User: The target is a TonB family protein from Cytophagales: MNQMIRCRAKAGLRVLLLLAAMPLLQLCRPTDPNPADNAVYTLAEVDQPPMPAGGDSGLNQFLATNLRYPAEAQRARIMGRLVVDFVVTRQGSITDVQVAQRLGGGCDEEAMRVVKLMPNWTPGQKNGQPVNVKTSKPFSFTML
The starting nanobody, numbered sequentially along its chain, is: EVQLVESGGGLVQAGGSLRLSCVASGITIGTHRVAWYRQPPGNERDWVATILFGMLFYADSVKGRFTVSRDNAKNTLYLQMNSLEPEDTATYYCWDKDVDIWGQGTLVTVSS

Structure prediction before any mutation:
């Protein structure tokens, strides 16, 4: 119930303004911190998606440079796709990194490692404001 | 001695195609991280494409037009370049990251 903090601050000012008959409800608006600052949106809910540094080309070069084929997966001939979920924050940082669709053989840990190494993204936008956006990236491991 | 030797460059009209080859000797490239780079006249070397095992990565500027492939029996990396544009004019280099060896390059000139 964080409205009480905002309302109490404005209500303290209202004690000074009681002679003006000012309605209390007009002073209970989100200011700072705004609960929406912590909200996490889906890609479908935003006006502009978050974007990797350097766009898709920058991300492709980053993966080309940094992604490894884990030795255990090589020996076991583990191939396939996995999916990593993460949040691009309204500041562009990467948080909440989790594997949504596992593959095994160390590939899941490797994919999480490279996601955590990514430079900051451009945050997603909703109503002209940067917002936290849940994002997914598929990874493919193949030995062919 | 480890060597990478590029070939297949030349003069081609815009919209045309070329296939570049990178032949490796002294190493087996089938499991190495091997890349194509290009250096346009008067510019820095730009990344084009990388192969590691069967994983393929492309720069946006070439995605859908260029295809990298490997023939392990010939120890050779290929770059198939389609729908060439004058902006693709460059010296093309093969690089094996695992041994940090570059080829000497092959010149591609795309005329308008």
């Amino acid at each position: 119930m964080n409205q009480m903090i905002r309302c109490r601050a404005k209500a303290g000012l209202r004690v000074l303004l009681l002679l003006a008959a000012m309605p209390l409800l007009q002073l209970c608006r989100p200011t700072d911190p705004n609960p929406a600052d912590n909200a996490v949106y889906t890609l479908a809910e935003v006006d502009q998606p978050p974007m990797p540094a350097g766009g898709d080309s920058g991300l492709n070069q980053f993966l080309a440079t940094n992604l490894r084929y884990p030795a255990e997966a090589q020996r076991a001939r583990i191939m396939g796709r996995l999916v990593v979920d993460f949040v691009v924050t309204r500041q562009g940082s990467i948080t909440d990194v989790q594997v949504a669709q596992r593959l095994g053989g160390g590939c899941d840990e490797e994919a999480m490692r490279v996601v955590k190494l990514m430079p900051n993204w451009t945050p997603g936008q909703k109503n002209g404001q940067p917002v936290n956006v849940k994002t997914s990236k598929p990874f493919s491991f193949t030995m062919l | 001695e480890v060597q990478l030797v590029e070939s297949g460059g030349g003069l081609v009209q815009a919209g045309g195609s070329l296939r570049l080859s990178c032949v490796a000797s002294g190493i087996t490239i089938g499991t190495h991280r091997v890349a194509w780079y290009r250096q346009p006249p008067g510019n820095e070397r730009d990344w084009v494409a990388t192969i590691l095992f069967g994983m393929l990565f492309y720069a946006d500027s070439v995605k859908g037009r260029f295809t990298v492939s490997r023939d392990n029996a010939k120890n050779t990396l290929y770059l198939q370049m389609n729908s060439l544009e004058p902006e693709d004019t460059a010296t093309y280099y093969c690089w094996d990251k695992d041994v940090d060896i570059w080829g000497q390059g092959t010149l591609v000139t795309v005329s308008s």

Advisor: All structures and binding effects here are model predictions, not experimental findings.

User: Binder Leu52 grazes target Leu67, Tyr69 and Thr142, binder Tyr58's backbone hydrogen-bonds to target Asn60, and binder Ala59 grazes target Ser57. Rate L52I+Y58N+A59H: helps, hurts, or neutral?

Advisor: It is predicted to hurt badly. No reliable binding pose emerges, and none of these CDR2 replacements can be singled out. The starting sequence remains the working design.

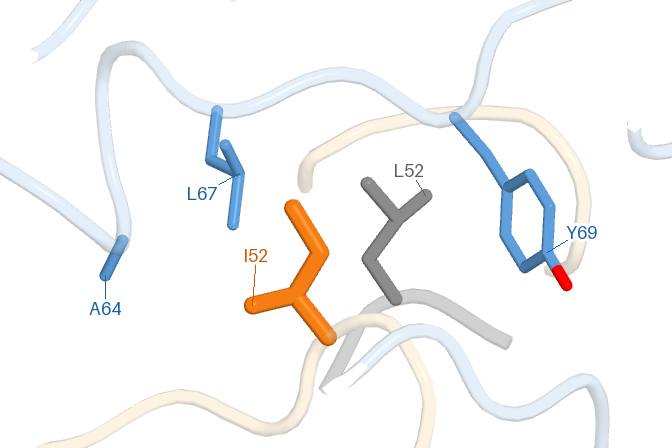
L52I near target Ala64, Leu67 and Tyr69, with the old side chain gray, the new one orange and target residues blue. Throughout, dashed lines are the polar contacts of just the one model drawn; some don't hold up in repeat predictions, and the text doesn't count them.

User: Consider R33Y+M55A. Binder Arg33, in CDR1, hydrogen-bonds to the backbone of target Ala64 and Leu67, while binder Met55 rests against target Tyr69 and Phe141. Does this raise, lower, or preserve binding?

Advisor: It sharply lowers predicted binding, leaving no dependable pose. Tyrosine probably cannot reproduce arginine's hydrogen bonds, and alanine may be too short to reach the aromatic rings.

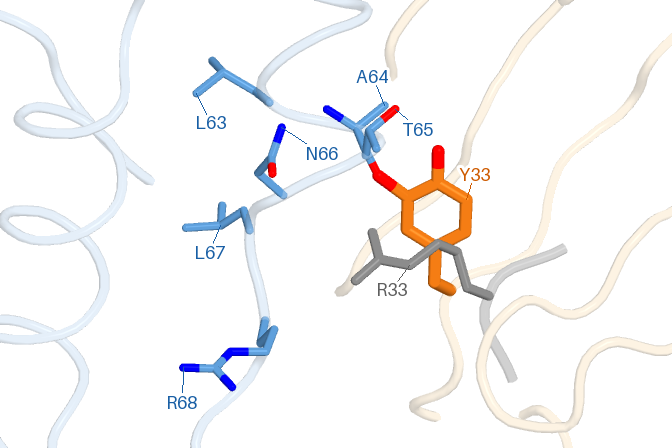
R33Y beside the target stretch from Leu63 to Arg68.

User: Binder Gly54 shares a backbone hydrogen bond with target Thr142, and binder Tyr58 bonds to target Asn60. Would G54E+Y58F be a stronger or a weaker candidate?

Advisor: Much weaker, the predictions suggest. Both bonds survive, and binder Glu54 adds contacts with target Thr142, Met143 and Leu144, so the contacts do not explain the loss. Placing a charge beside nonpolar side chains may be costly.

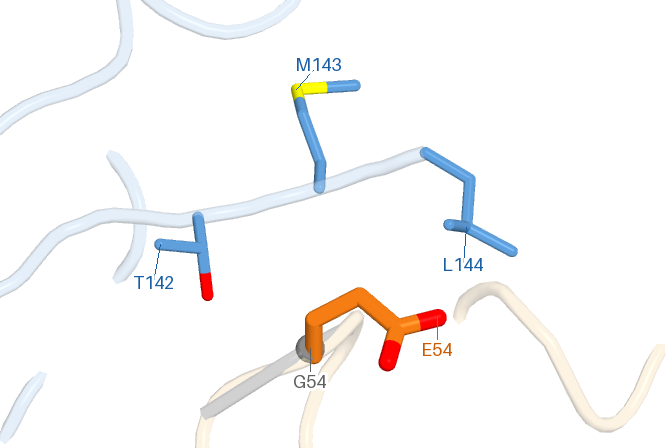
G54E with target Thr142, Met143 and Leu144.

User: G54K+Y58S alters the same partners of target Thr142 and Asn60. Does it help, hurt, or make no difference?

Advisor: It hurts modelled binding severely, and the nanobody cannot be placed with confidence. Binder position 54 may need glycine's small size or flexibility, though losing Tyr58 could also matter.

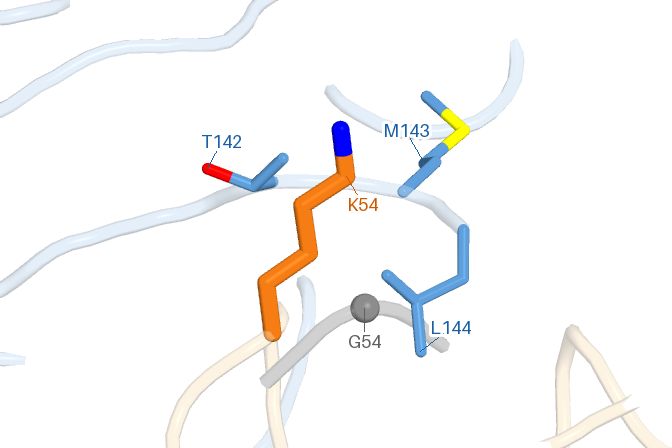
G54K with target Thr142, Met143 and Leu144.

User: Consider I29L+R33N+L52M. In the binder, Ile29 has no stable target contact, Arg33 bonds to the target backbone, and Leu52 makes only glancing contact. Does binding rise, fall, or hold?

Advisor: It is predicted to fall steeply, with no trustworthy pose. Asparagine may be too short to make arginine's bonds, but its effect is not isolated.

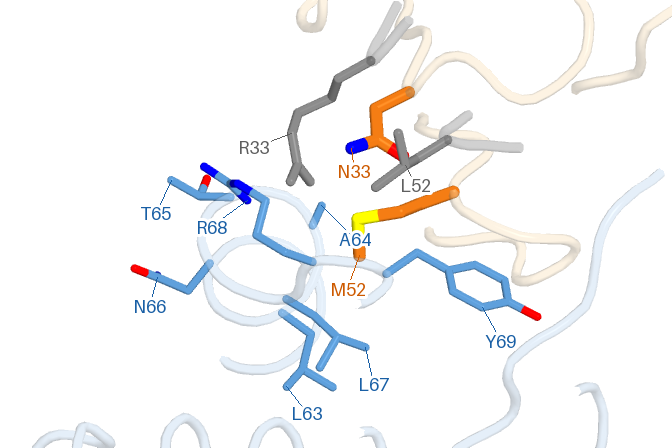
R33N+L52M beside the target stretch from Leu63 to Tyr69.

User: Binder Leu52 only brushes the target, while binder Phe53 lies against target Tyr69, Gln74 and Met143. Would L52Y+F53Y be stronger or weaker?

Advisor: Stronger, by prediction, and it becomes the working design. Binder Tyr52 lies against target Arg68 and hydrogen-bonds to target Tyr69's backbone. Binder Tyr53 keeps the earlier ring contacts and adds a hydrogen bond to target Gln74. A ring and hydroxyl plausibly make better use of position 52, although either replacement could contribute.

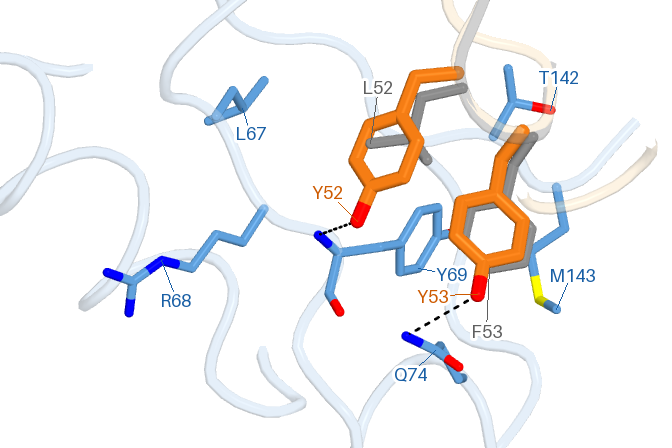
L52Y+F53Y with target Arg68, Tyr69, Gln74 and Met143.

User: Binder Thr28 in CDR1 and Asp100 in CDR3 have no lasting target contacts. Rate T28G+D100N: helps, hurts, or neutral?

Advisor: About neutral in the predictions. Neither new residue engages the target, which probably explains the similar result. The working design stays unchanged.

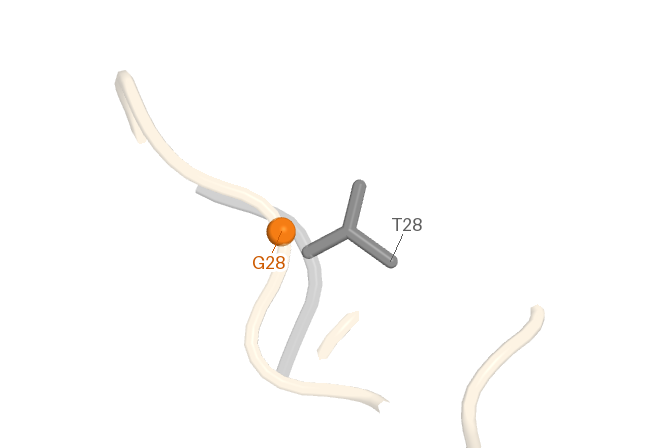
T28G, with no target residue near enough to show.

User: Consider T50D+Y52G+Y58F. Binder Thr50 touches target Ala64, binder Tyr52 engages target Arg68 and Tyr69, and binder Tyr58 bonds to target Asn60. Does this raise, lower, or preserve binding?

Advisor: It greatly lowers expected binding, and no reliable pose remains. Glycine removes the ring and hydroxyl, while aspartate may bury a charge against target Ala64. Either could be damaging.

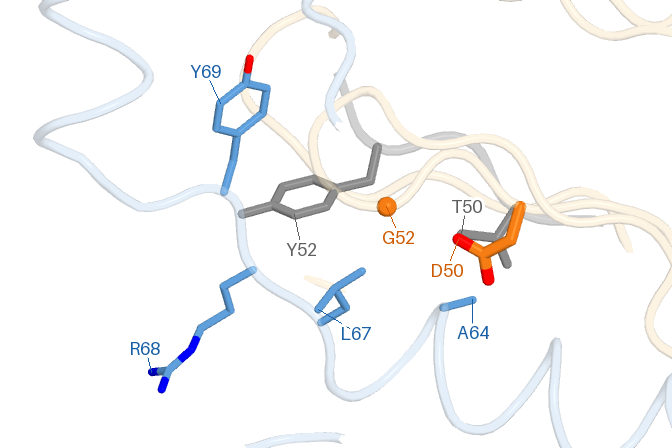
T50D+Y52G with target Ala64, Leu67, Arg68 and Tyr69.

User: Binder Thr28 and His32 lack stable target contacts, while binder Tyr53 touches target Tyr69 and Met143 and bonds to target Gln74. Would T28G+H32R+Y53F be stronger or weaker?

Advisor: Stronger, as modelled, so this is the new working design. Binder Phe53 keeps the packing without the hydrogen bond, suggesting that bond is dispensable. Binder Gly28 and Arg32 make no lasting target contact, so the replaced residues' contacts leave the gain unexplained.

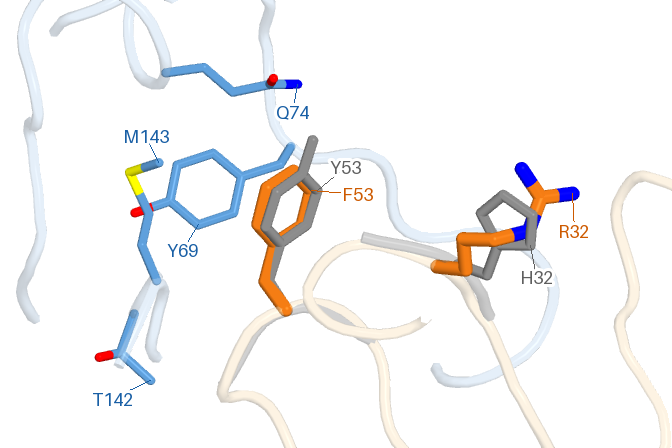
H32R+Y53F with target Tyr69, Gln74, Thr142 and Met143.

User: Binder Tyr52 and Phe53 both rest on target Tyr69, and binder Phe57 covers target Leu63 and Ala64. Rate Y52H+F53M+F57G: helps, hurts, or neutral?

Advisor: It is expected to hurt greatly. The pose becomes uncertain, plausibly because changing these aromatic residues together removes too much packing surface.

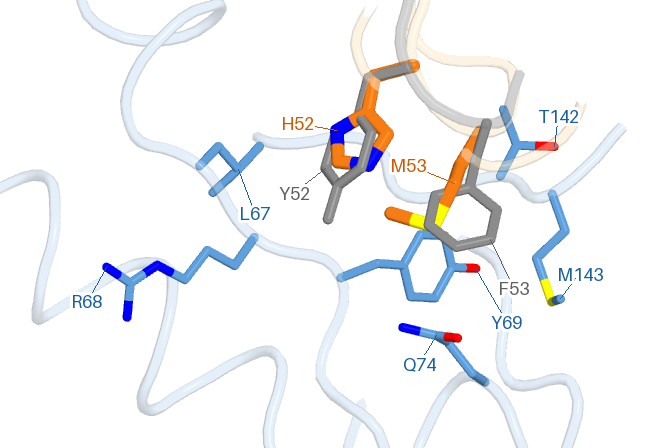
Y52H+F53M overlaid on the working design's pose, near target Arg68, Tyr69, Gln74 and Met143.

User: Consider Y52E+M55V. Binder Tyr52 contacts target Arg68 and Tyr69, and binder Met55 contacts target Tyr69 and Phe141. Does binding rise, fall, or hold?

Advisor: Computed binding falls sharply, without a dependable pose. Glutamate might seem suited to target Arg68, but it lacks tyrosine's flat ring, and branched valine may lack methionine's reach.

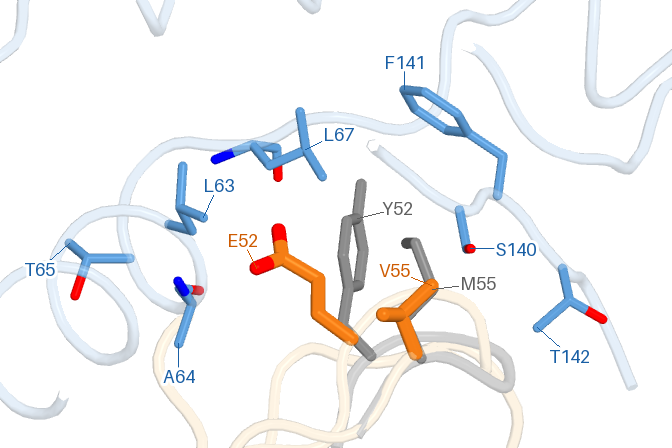
Y52E+M55V overlaid on the working design's pose, near target Leu63, Leu67, Phe141 and Thr142.

User: Binder Phe57 covers target Leu63 and Ala64, and binder Ala59 skims target Ser57. Would F57G+A59K be stronger or weaker?

Advisor: Far weaker, according to the model. Binder Gly57 only grazes target Ala64, and binder Lys59 finds no stable partner. Elsewhere, binder Arg33, Trp47 and Asp60 gain contacts with target Thr65, Ala64 and Asn60, respectively. These apparently cannot make up for uncovering a nonpolar patch on the target helix, though the lysine may also contribute.

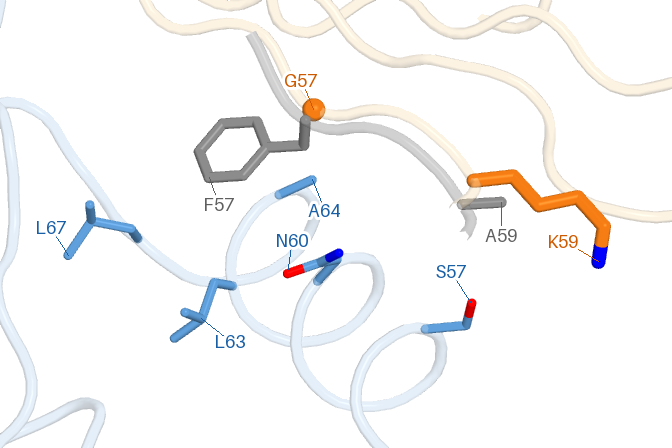
F57G+A59K with target Ser57, Asn60, Leu63 and Ala64.

User: Binder Tyr52 and Phe53 meet target Tyr69 and its surroundings, and binder Tyr58 bonds to target Asn60. Rate Y52W+F53G+Y58S: helps, hurts, or neutral?

Advisor: It hurts predicted binding heavily, and no convincing pose appears. Losing the ring at binder position 53 is a plausible cause, so this says little about tryptophan alone.

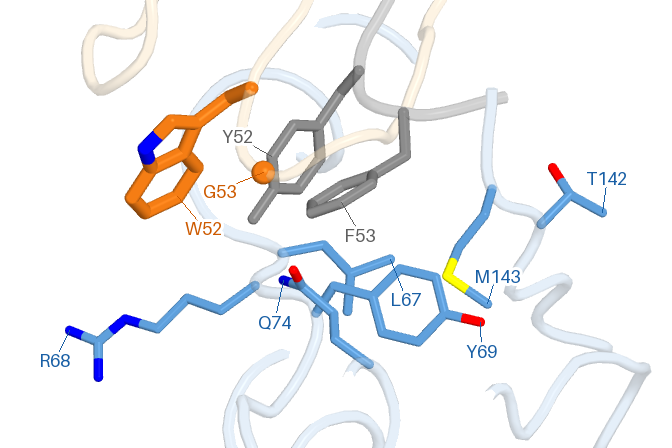
Y52W+F53G with target Arg68, Tyr69, Gln74 and Met143.

User: Consider R33L+F53S+Y58L. Binder Arg33 bonds to target Ala64 and Leu67, binder Phe53 meets target Tyr69, Gln74 and Met143, and binder Tyr58 bonds to target Asn60. Does this raise, lower, or preserve binding?

Advisor: It lowers modelled binding drastically, leaving the pose unresolved. Leucine's side chain cannot donate hydrogen bonds and serine offers little nonpolar surface, so polar anchoring and packing probably both suffer.

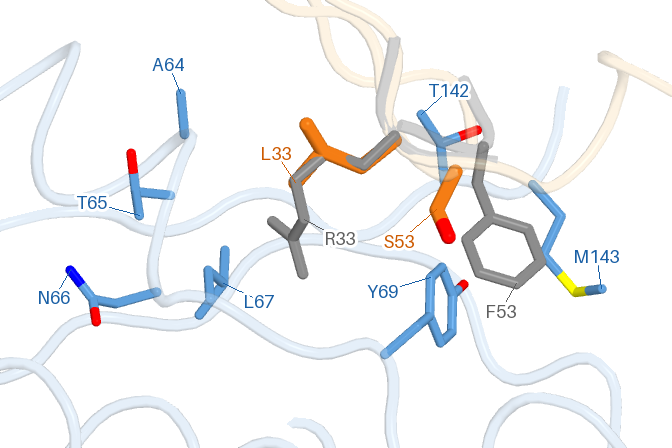
R33L+F53S overlaid on the working design's pose, near target Ala64, Leu67, Tyr69 and Met143.

User: Binder Phe53 has those same contacts, while the backbones of binder Gly54 and Tyr58 bond to target Thr142 and Asn60. Would F53L+G54I+Y58H be stronger or weaker?

Advisor: Much weaker, as predicted by the model. Binder Leu53 reaches only target Tyr69. Binder Ile54 touches target Thr142, Met143 and Leu144 but loses the backbone bond, whereas binder His58 keeps its own. Binder Tyr52 also loses its hold on target Tyr69. Added bulk at 54 and a smaller side chain at 53 may together unseat the loop.

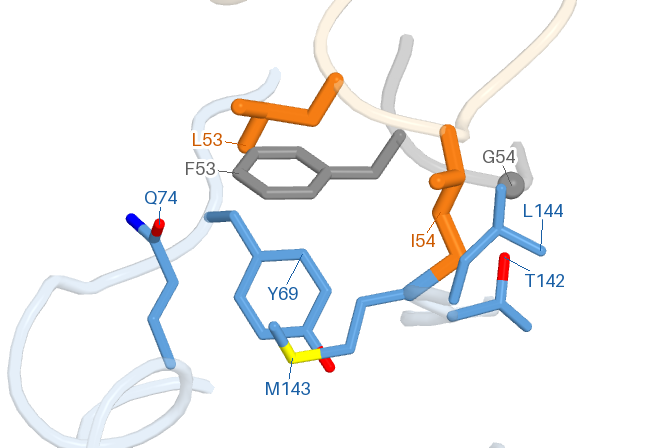
F53L+G54I with target Tyr69, Gln74, Thr142, Met143 and Leu144.

User: Which design comes out best overall?

Advisor: The working design carrying T28G+H32R+L52Y, predicted to be far better than the start and with a confidently modelled interface: EVQLVESGGGLVQAGGSLRLSCVASGIGIGTRRVAWYRQPPGNERDWVATIYFGMLFYADSVKGRFTVSRDNAKNTLYLQMNSLEPEDTATYYCWDKDVDIWGQGTLVTVSS

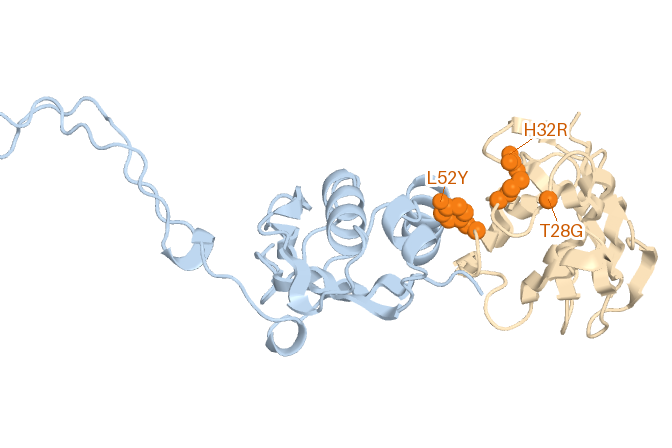
The final complex, with the target pale blue, the binder pale orange and side chains that differ from the start as orange spheres.

User: What does this target want from a binder?

Advisor: The predictions favor a largely aromatic CDR2 face. Binder Tyr52 offers a ring to target Arg68 and a hydrogen bond to target Tyr69's backbone. Binder position 53 suits phenylalanine, or tyrosine, against target Tyr69, Gln74 and Met143. Flexible binder Met55 reaches target Tyr69 and Phe141, and binder Phe57 covers target Leu63 and Ala64.

They also favor hydrogen bonds to the target backbone, from a long donor at binder Arg33 and from compact binder Gly54. The binder's Trp47, Thr50, Tyr58, Asp60 and Lys97 line the target helix, although binder Asp60 sits near the like charge of target Asp56.

They disfavor shrinking the packing residues, replacing binder Arg33, or adding a side chain at position 54. Every variant replacing binder Tyr58 also fares much worse, although its target contact is through the backbone. Because replacements always come in combination, each single-position preference remains an inference.